# Designing a nanobody against a DUF6922 protein

Our target is a DUF6922 domain-containing protein from Sphingobacteriaceae.

Target sequence: MIHKVSRPDLPKVLFWDFDFDRLDWHRSYRTIIERVLDKGSPSEWEEMIRFYGRENVIEALKKNITYLSDMTMEAVCKYFQLSKEMLKCYTKKQSGQGHWH

Starting nanobody, numbered sequentially along the chain: QVQLQESGGGLVQPGGSLRLSCAASGRIPSDNGSSWFRQAPGKEREFVAVAYTGTSIKFYADSVQGRFTVSRDDAKNTVYLQMNSLKPEDTAVYYCAIFDLNGLYPGPDYWGQGTQVTVSA

Predicted complex (target, then binder):
Amino acid sequence: MIHKVSRPDLPKVLFWDFDFDRLDWHRSYRTIIERVLDKGSPSEWEEMIRFYGRENVIEALKKNITYLSDMTMEAVCKYFQLSKEMLKCYTKKQSGQGHWH
Amino acid sequence: QVQLQESGGGLVQPGGSLRLSCAASGRIPSDNGSSWFRQAPGKEREFVAVAYTGTSIKFYADSVQGRFTVSRDDAKNTVYLQMNSLKPEDTAVYYCAIFDLNGLYPGPDYWGQGTQVTVSA
Repeated sequence: MIHKVSRPDLPKVLFWDFDFDRLDWHRSYRTIIERVLDKGSPSEWEEMIRFYGRENVIEALKKNITYLSDMTMEAVCKYFQLSKEMLKCYTKKQSGQGHWH
Repeated sequence: QVQLQESGGGLVQPGGSLRLSCAASGRIPSDNGSSWFRQAPGKEREFVAVAYTGTSIKFYADSVQGRFTVSRDDAKNTVYLQMNSLKPEDTAVYYCAIFDLNGLYPGPDYWGQGTQVTVSA
């Protein structure tokens, strides 16, 4: 059965490790947001935010994104005007102090 | 092994409102998304809205943004679609679907039988 669903204008090369043409962009929103924040260009950030919505991306950062590198975490906080303490990835890292794996 | 039952469709004048319900039973994935699709005569089934367990995240088709609101009652395993400011182009059979969030690709999704919404003067 064919379903009409819009998709973000993001390049296949950003998702080299997935079957790009089969991605379900709503089902996989957690993985897509994480990938774009970690490896995407500024314009790819803008497109991802346009597609998912700024408030939804912020909610995902607060509740669903469990890992970002320190560099990406800093960029996210600056871009969205958030403190580190609002991010799930930061609070998870802090709650596992000295015993992270 | 999920069964879905839509209800709440009907005939409404332009500018009116309807609230659709979709009750789920059976073996429902604990981490799931619930979506609404619609199919107008002679058209492909199209995405309308989606909501997820454990978060306030919701996505909408551009054509319904600001007029429709999707919501969930997880205790009742029910998803709702509040449709306001209805237009004739919203006329369609509305289907709900439930899907597992543990993958990146389309998987076995469960669909209801659909409920007719007709917007006409």

All the structures and outcomes here are computed predictions, not experimental measurements.

## CDR3 and the target around R27

We begin with Y105K. The binder's Y105 lies against the target's D19, R22 and L23 and hydrogen-bonds to the D19 backbone, while its own backbone bonds to R27. Carrying Y105K, the modelled complex appears less stable than the starting one. Only the backbone bond to R27 survives, and the neighbouring L104 loses its hold on the target's F18, D24 and S28. Lysine probably cannot replace the ring's broad surface.

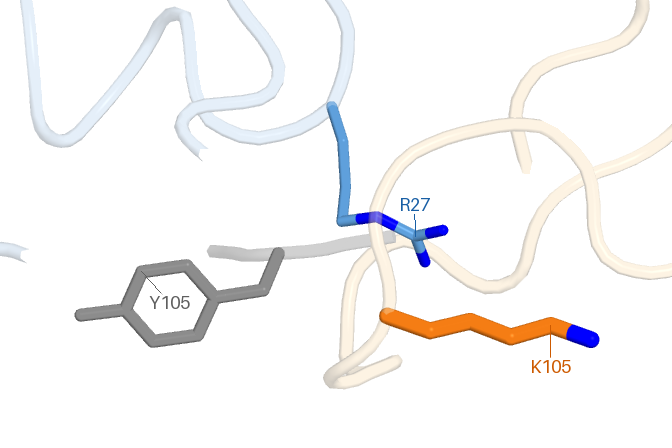
Y105K near the target's R27, with the old binder laid onto the new pose, the old side chain in gray, the new one in orange and target residues in blue. Each close-up shows one of several predicted models, with close polar atoms joined by dashes; the text counts only contacts that most of the models share.

Y105N replaces the same ring with a small amide. Versus the starting design, this variant is probably the weaker binder. Again only the backbone bond remains, and L104 loses the same contacts. With this loop, a polar side chain at 105 seems to cost its neighbour's fit too.

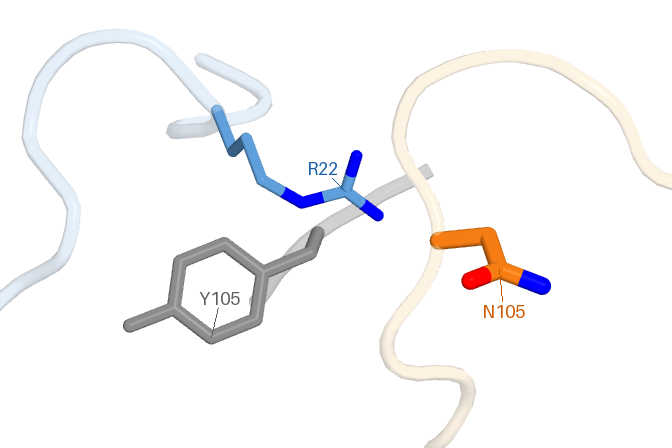
Y105N near the target's R22, with the old binder laid onto the new pose.

Next we pair F99A with L104Q. The binder's F99 rests on the target's R27, while L104 nestles against F18, S28 and T31 and shares a backbone hydrogen bond with D24. In this variant, predicted recognition of the target is far poorer. A99 still reaches R27, but Q104 only grazes it, and the binder's Y105 loses its packing. An amide likely suits the F18 patch poorly, though F99A may share the blame.

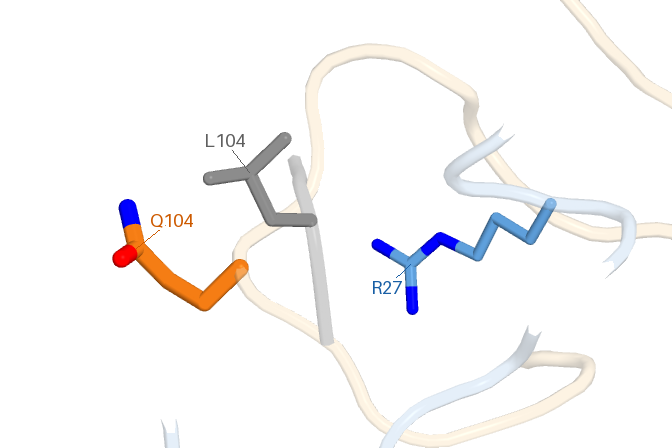
L104Q near the target's R27, with the old binder laid onto the new pose.

## CDR2 and CDR3 on neighbouring surfaces

Now we combine S56N with L104V. The binder's S56, in CDR2, hydrogen-bonds to the target's E59, and L104 occupies the F18 patch. In this model, the pair appears to leave the binder worse at binding the target. N56 of the binder reaches E59 through its backbone, the binder's T55 loses its hydrogen bond to E59, and V104 merely brushes R22 and R27. Valine may be too short for the patch, but the two effects cannot be separated.

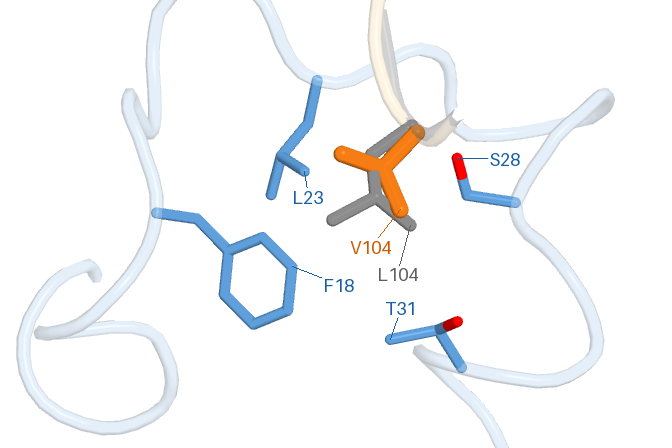
L104V with the target's F18, L23, S28 and T31.

F59W and L104Y enlarge two side chains. The binder's F59 sits among the target's H26, Y29, Y52 and N56, and L104 is still beside F18. Carrying both, the predicted complex appears far less stable than the best design so far, still our starting one. No reliable arrangement emerges, so contacts offer no explanation. Crowding is plausible, but we cannot say at which site.

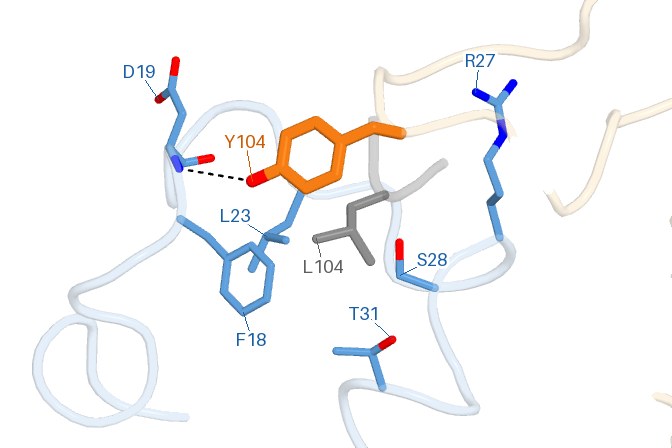
L104Y with the target's F18, D19, L23, R27, S28 and T31.

I57R changes a binder residue that lies against the target's helical Y29, N56, E59 and A60. Versus the best design so far, this variant is probably a much weaker binder. The model cannot place it with confidence. Despite the acidic E59 nearby, this site probably needs compact, nonpolar packing that a long, charged side chain cannot supply.

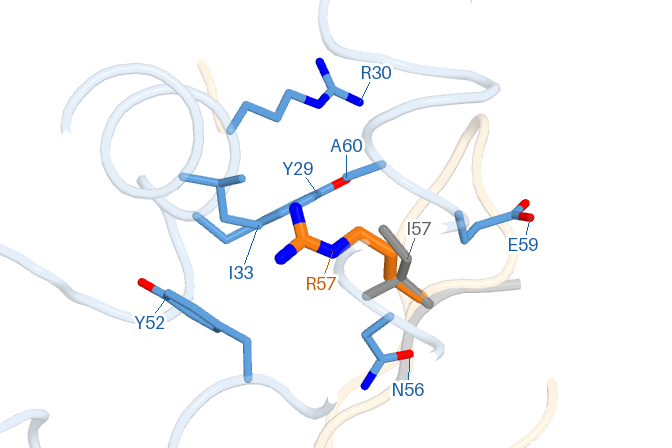
I57R laid onto the earlier design's pose, with the target's Y29, R30, I33, Y52, N56, E59 and A60.

L104F puts an aromatic ring in place of the leucine touching the target's F18, S28 and T31. In this variant, predicted recognition of the target is better. F104 keeps F18, T31 and the backbone bond with D24, and its backbone now bonds to S28. The binder's D100 also gains a salt bridge with the target's R27. The larger nonpolar surface likely fills the patch more completely. We carry L104F forward.

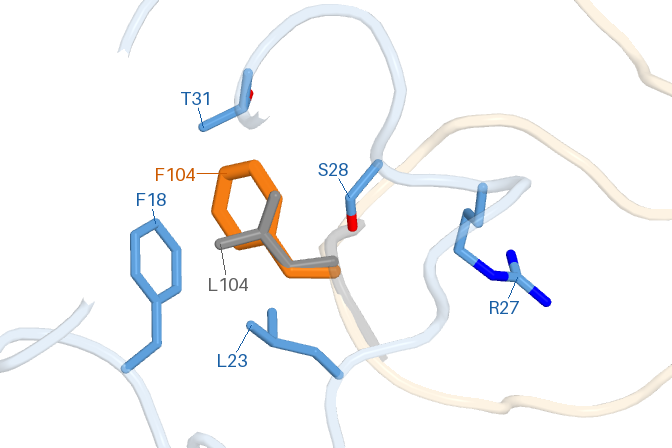
L104F with the target's F18, L23, R27, S28 and T31.

On that background we try S56N with Y105F. The binder's S56 bonds to the target's E59 through side chain and backbone, while Y105 covers D19, R22 and L23. In this model, the pair appears to leave the binder much worse at binding the target. The new asparagine only skims the target's N56 and E59, and F105 retains just its backbone bond to R27. Framework bonds to the target's K4 also vanish. Losing either hydroxyl may unsettle the whole pose.

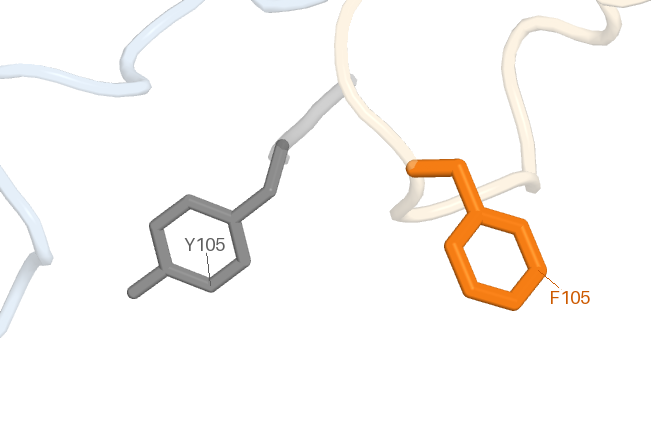
Y105F, with the old binder laid onto the new pose and no target residue close enough to draw.

Next come I57V and F104L. The binder's I57 touches the target's Y29, N56, E59 and A60, and F104 touches F18 and T31. Carrying these substitutions, the modelled complex appears less stable than the best design so far. V57 falls short of A60, L104 resumes its original contacts, and the salt bridge between the binder's D100 and the target's R27 disappears. Undoing L104F could explain the decline, so valine's own effect remains open.

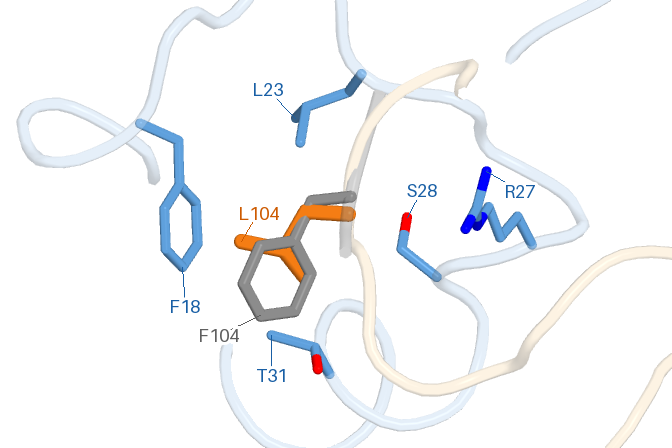
F104L with the target's F18, L23, R27, S28 and T31.

G103R adds a long side chain where the binder's glycine only brushes the target's R27 and S28. Versus the best design so far, this variant is probably a far weaker binder. R103 finds no lasting partner, and the binder's F37, F47 and V50 lose contacts with the target's V5, K4 and H26. Perhaps this version of the loop, with Y105 in place, relies on glycine's flexibility.

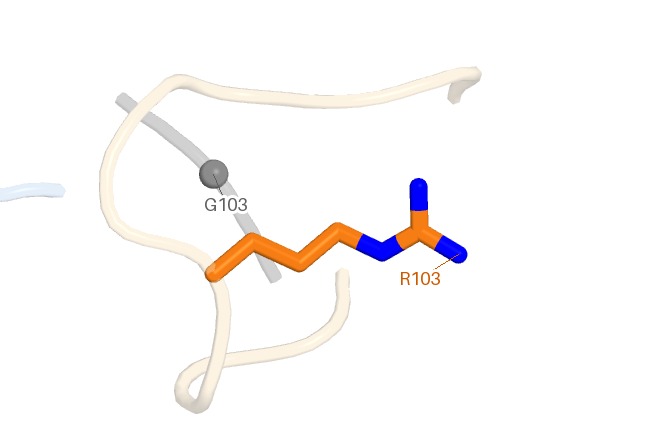
G103R, with no target residue close enough to draw.

## CDR2 and the helices carrying Y29 and E59

We now pair Y52I with I57L. The binder's Y52 leans on the target's Y29 and hydrogen-bonds to the H26 backbone, while I57 spans Y29, N56, E59 and A60. In this variant, predicted recognition of the target is poorer. I52 keeps Y29 but has no hydroxyl for H26, L57 misses A60, and the binder's T55 loses its bond to E59. Any of these losses could contribute.

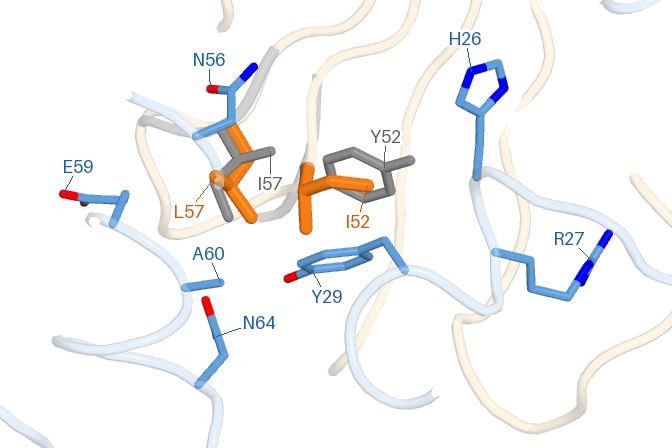
I57L and Y52I with the target's H26, R27, Y29, N56, E59, A60 and N64.

The next design combines S56R with I57V. The binder's S56 hydrogen-bonds to the target's E59, and I57 lies on the adjacent helical surface. In this model, the pair appears to leave the binder better at binding the target. R56 keeps the backbone bond to E59, lies along it and forms a salt bridge. V57 retains isoleucine's contacts, including A60, and the binder's T55 gains the target's N64. The charge pairing is a likely contributor, though it is not tested alone. Both substitutions join L104F.

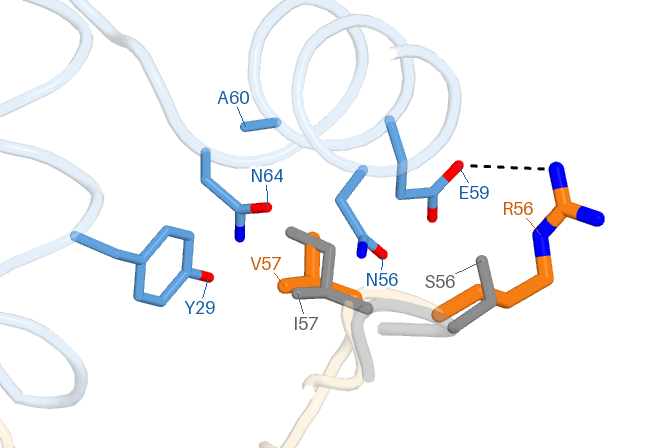
I57V and S56R with the target's Y29, N56, E59, A60 and N64.

## CDR3 and the target from F18 to R27

Now we take G103R together with Y105G. The binder's G103 grazes the target's R27, and Y105 covers D19, R22 and L23. Carrying both, the modelled complex appears more stable than the best design so far. R103 still hardly meets R27, and G105 keeps the backbone bond to it. The binder's F104 shifts, giving up T31 and its D24 bond while gaining D19 and R22.

Glycine at 105 may supply room and flexibility for F104 to take over the tyrosine's surface. That could explain why G103R fares differently here, although CDR2 has also changed. We carry both substitutions forward.

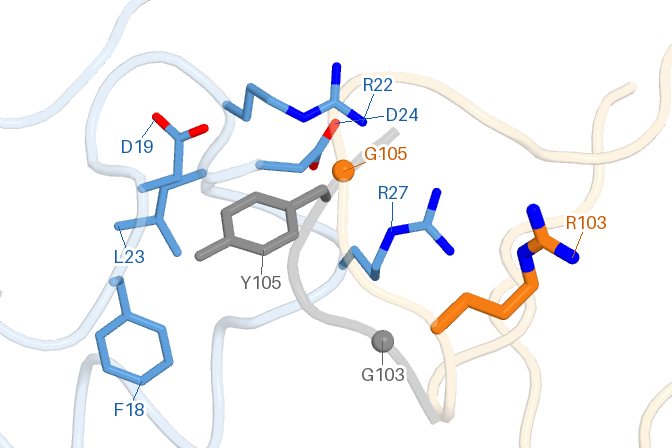
Y105G and G103R with the target's F18, D19, R22, L23, D24 and R27.

## The surface around H26 and R27

Y52M and P106N come next. The binder's Y52 holds the target's H26 backbone and Y29, while P106 rests on R22. Versus the best design so far, this variant is probably the weaker binder. M52 keeps Y29 but loses the H26 bond. N106 still touches R22, yet the binder's F99 and L101 lose the target's D24 and R30. The missing hydroxyl, a loop loosened without proline, or both may be responsible.

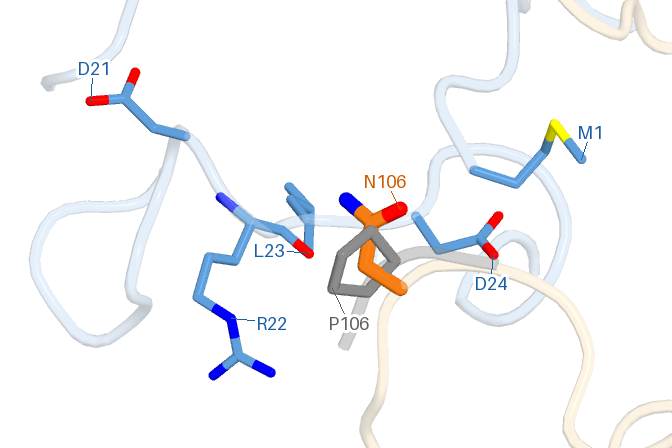
P106N with the target's M1, D21, R22, L23 and D24.

We then combine Y52V, at that same H26 and Y29 site, with G105F, where the binder's backbone bonds to the target's R27. In this variant, predicted recognition of the target is much poorer. There is no trustworthy pose to inspect. Valine cannot make tyrosine's hydrogen bond, and a ring at 105 might compete with the shifted F104, but both explanations are conjecture.

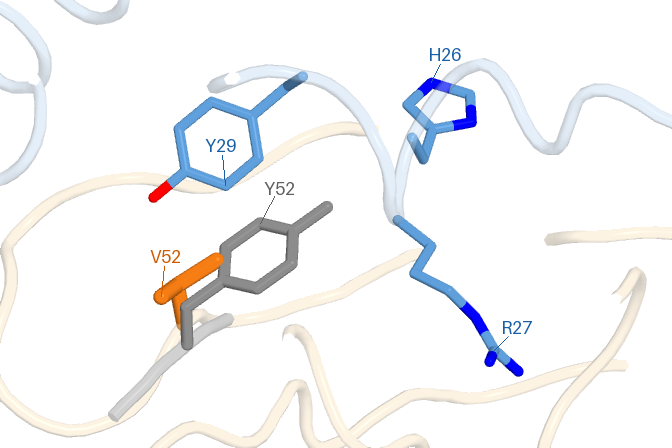
Y52V with the target's H26, R27 and Y29.

F99L and R103H change two CDR3 residues. The binder's F99 touches the target's D24 and R27, while R103 makes only glancing contact with R27. In this model, the pair appears to leave the binder no better or worse at binding the target. L99 keeps R27 but loses D24, and H103 stays peripheral. Neither original side chain seems essential, and we keep the previous design.

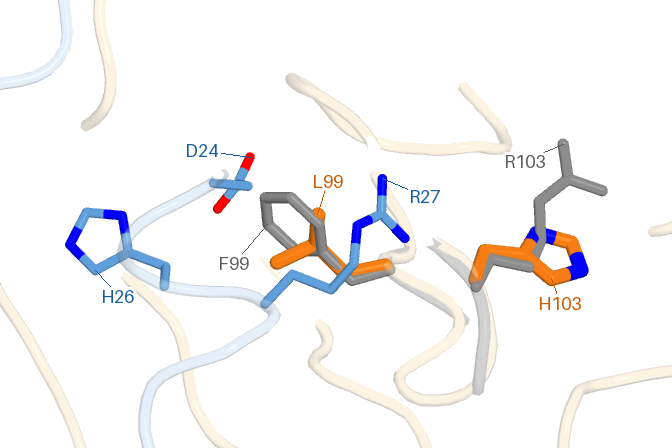
F99L and R103H with the target's D24, H26 and R27.

## The whole interface

The best design overall carries S56R, I57V, G103R, L104F and Y105G. It is predicted to bind far better than the start, with a confidently modelled interface.

Its sequence is: QVQLQESGGGLVQPGGSLRLSCAASGRIPSDNGSSWFRQAPGKEREFVAVAYTGTRVKFYADSVQGRFTVSRDDAKNTVYLQMNSLKPEDTAVYYCAIFDLNRFGPGPDYWGQGTQVTVSA

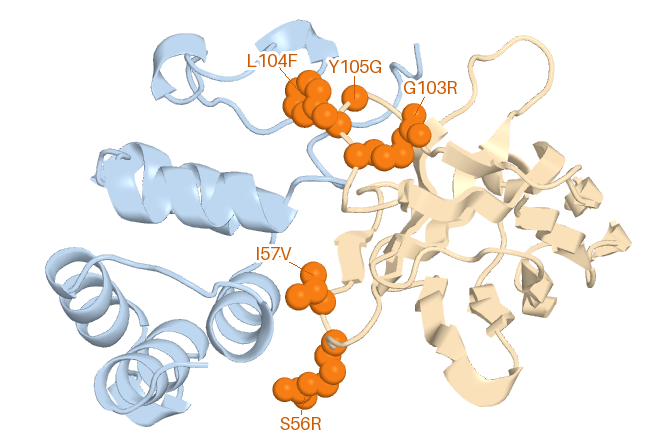
The final complex, with the target in pale blue, the binder in pale orange and the side chains that differ from the start as orange spheres.

So what does this target want? In CDR2, the predictions favor arginine at binder position 56 facing the target's E59, beside a compact, nonpolar valine or isoleucine at 57. They also favor keeping the binder's Y52, whose hydroxyl reaches the target's H26 backbone, and its F59, although replacements at these two positions are only tested in pairs.

In CDR3, they favor phenylalanine at 104 against the target's F18. Position 105 depends on context, with tyrosine suiting the original loop and glycine, introduced with R103, suiting the shifted one. In that shifted loop, leucine at 99 and histidine at 103 are tolerated together. The binder's D31 and D109, never varied, form salt bridges with the target's R30 and R27, and the CDR3 backbone also holds R27.

The predictions argue against arginine at 57, lysine or asparagine at 105, and G103R on its own. With less certainty, they discourage short or polar side chains at 104, phenylalanine at 105, asparagine at 56 and losing the tyrosine at 52.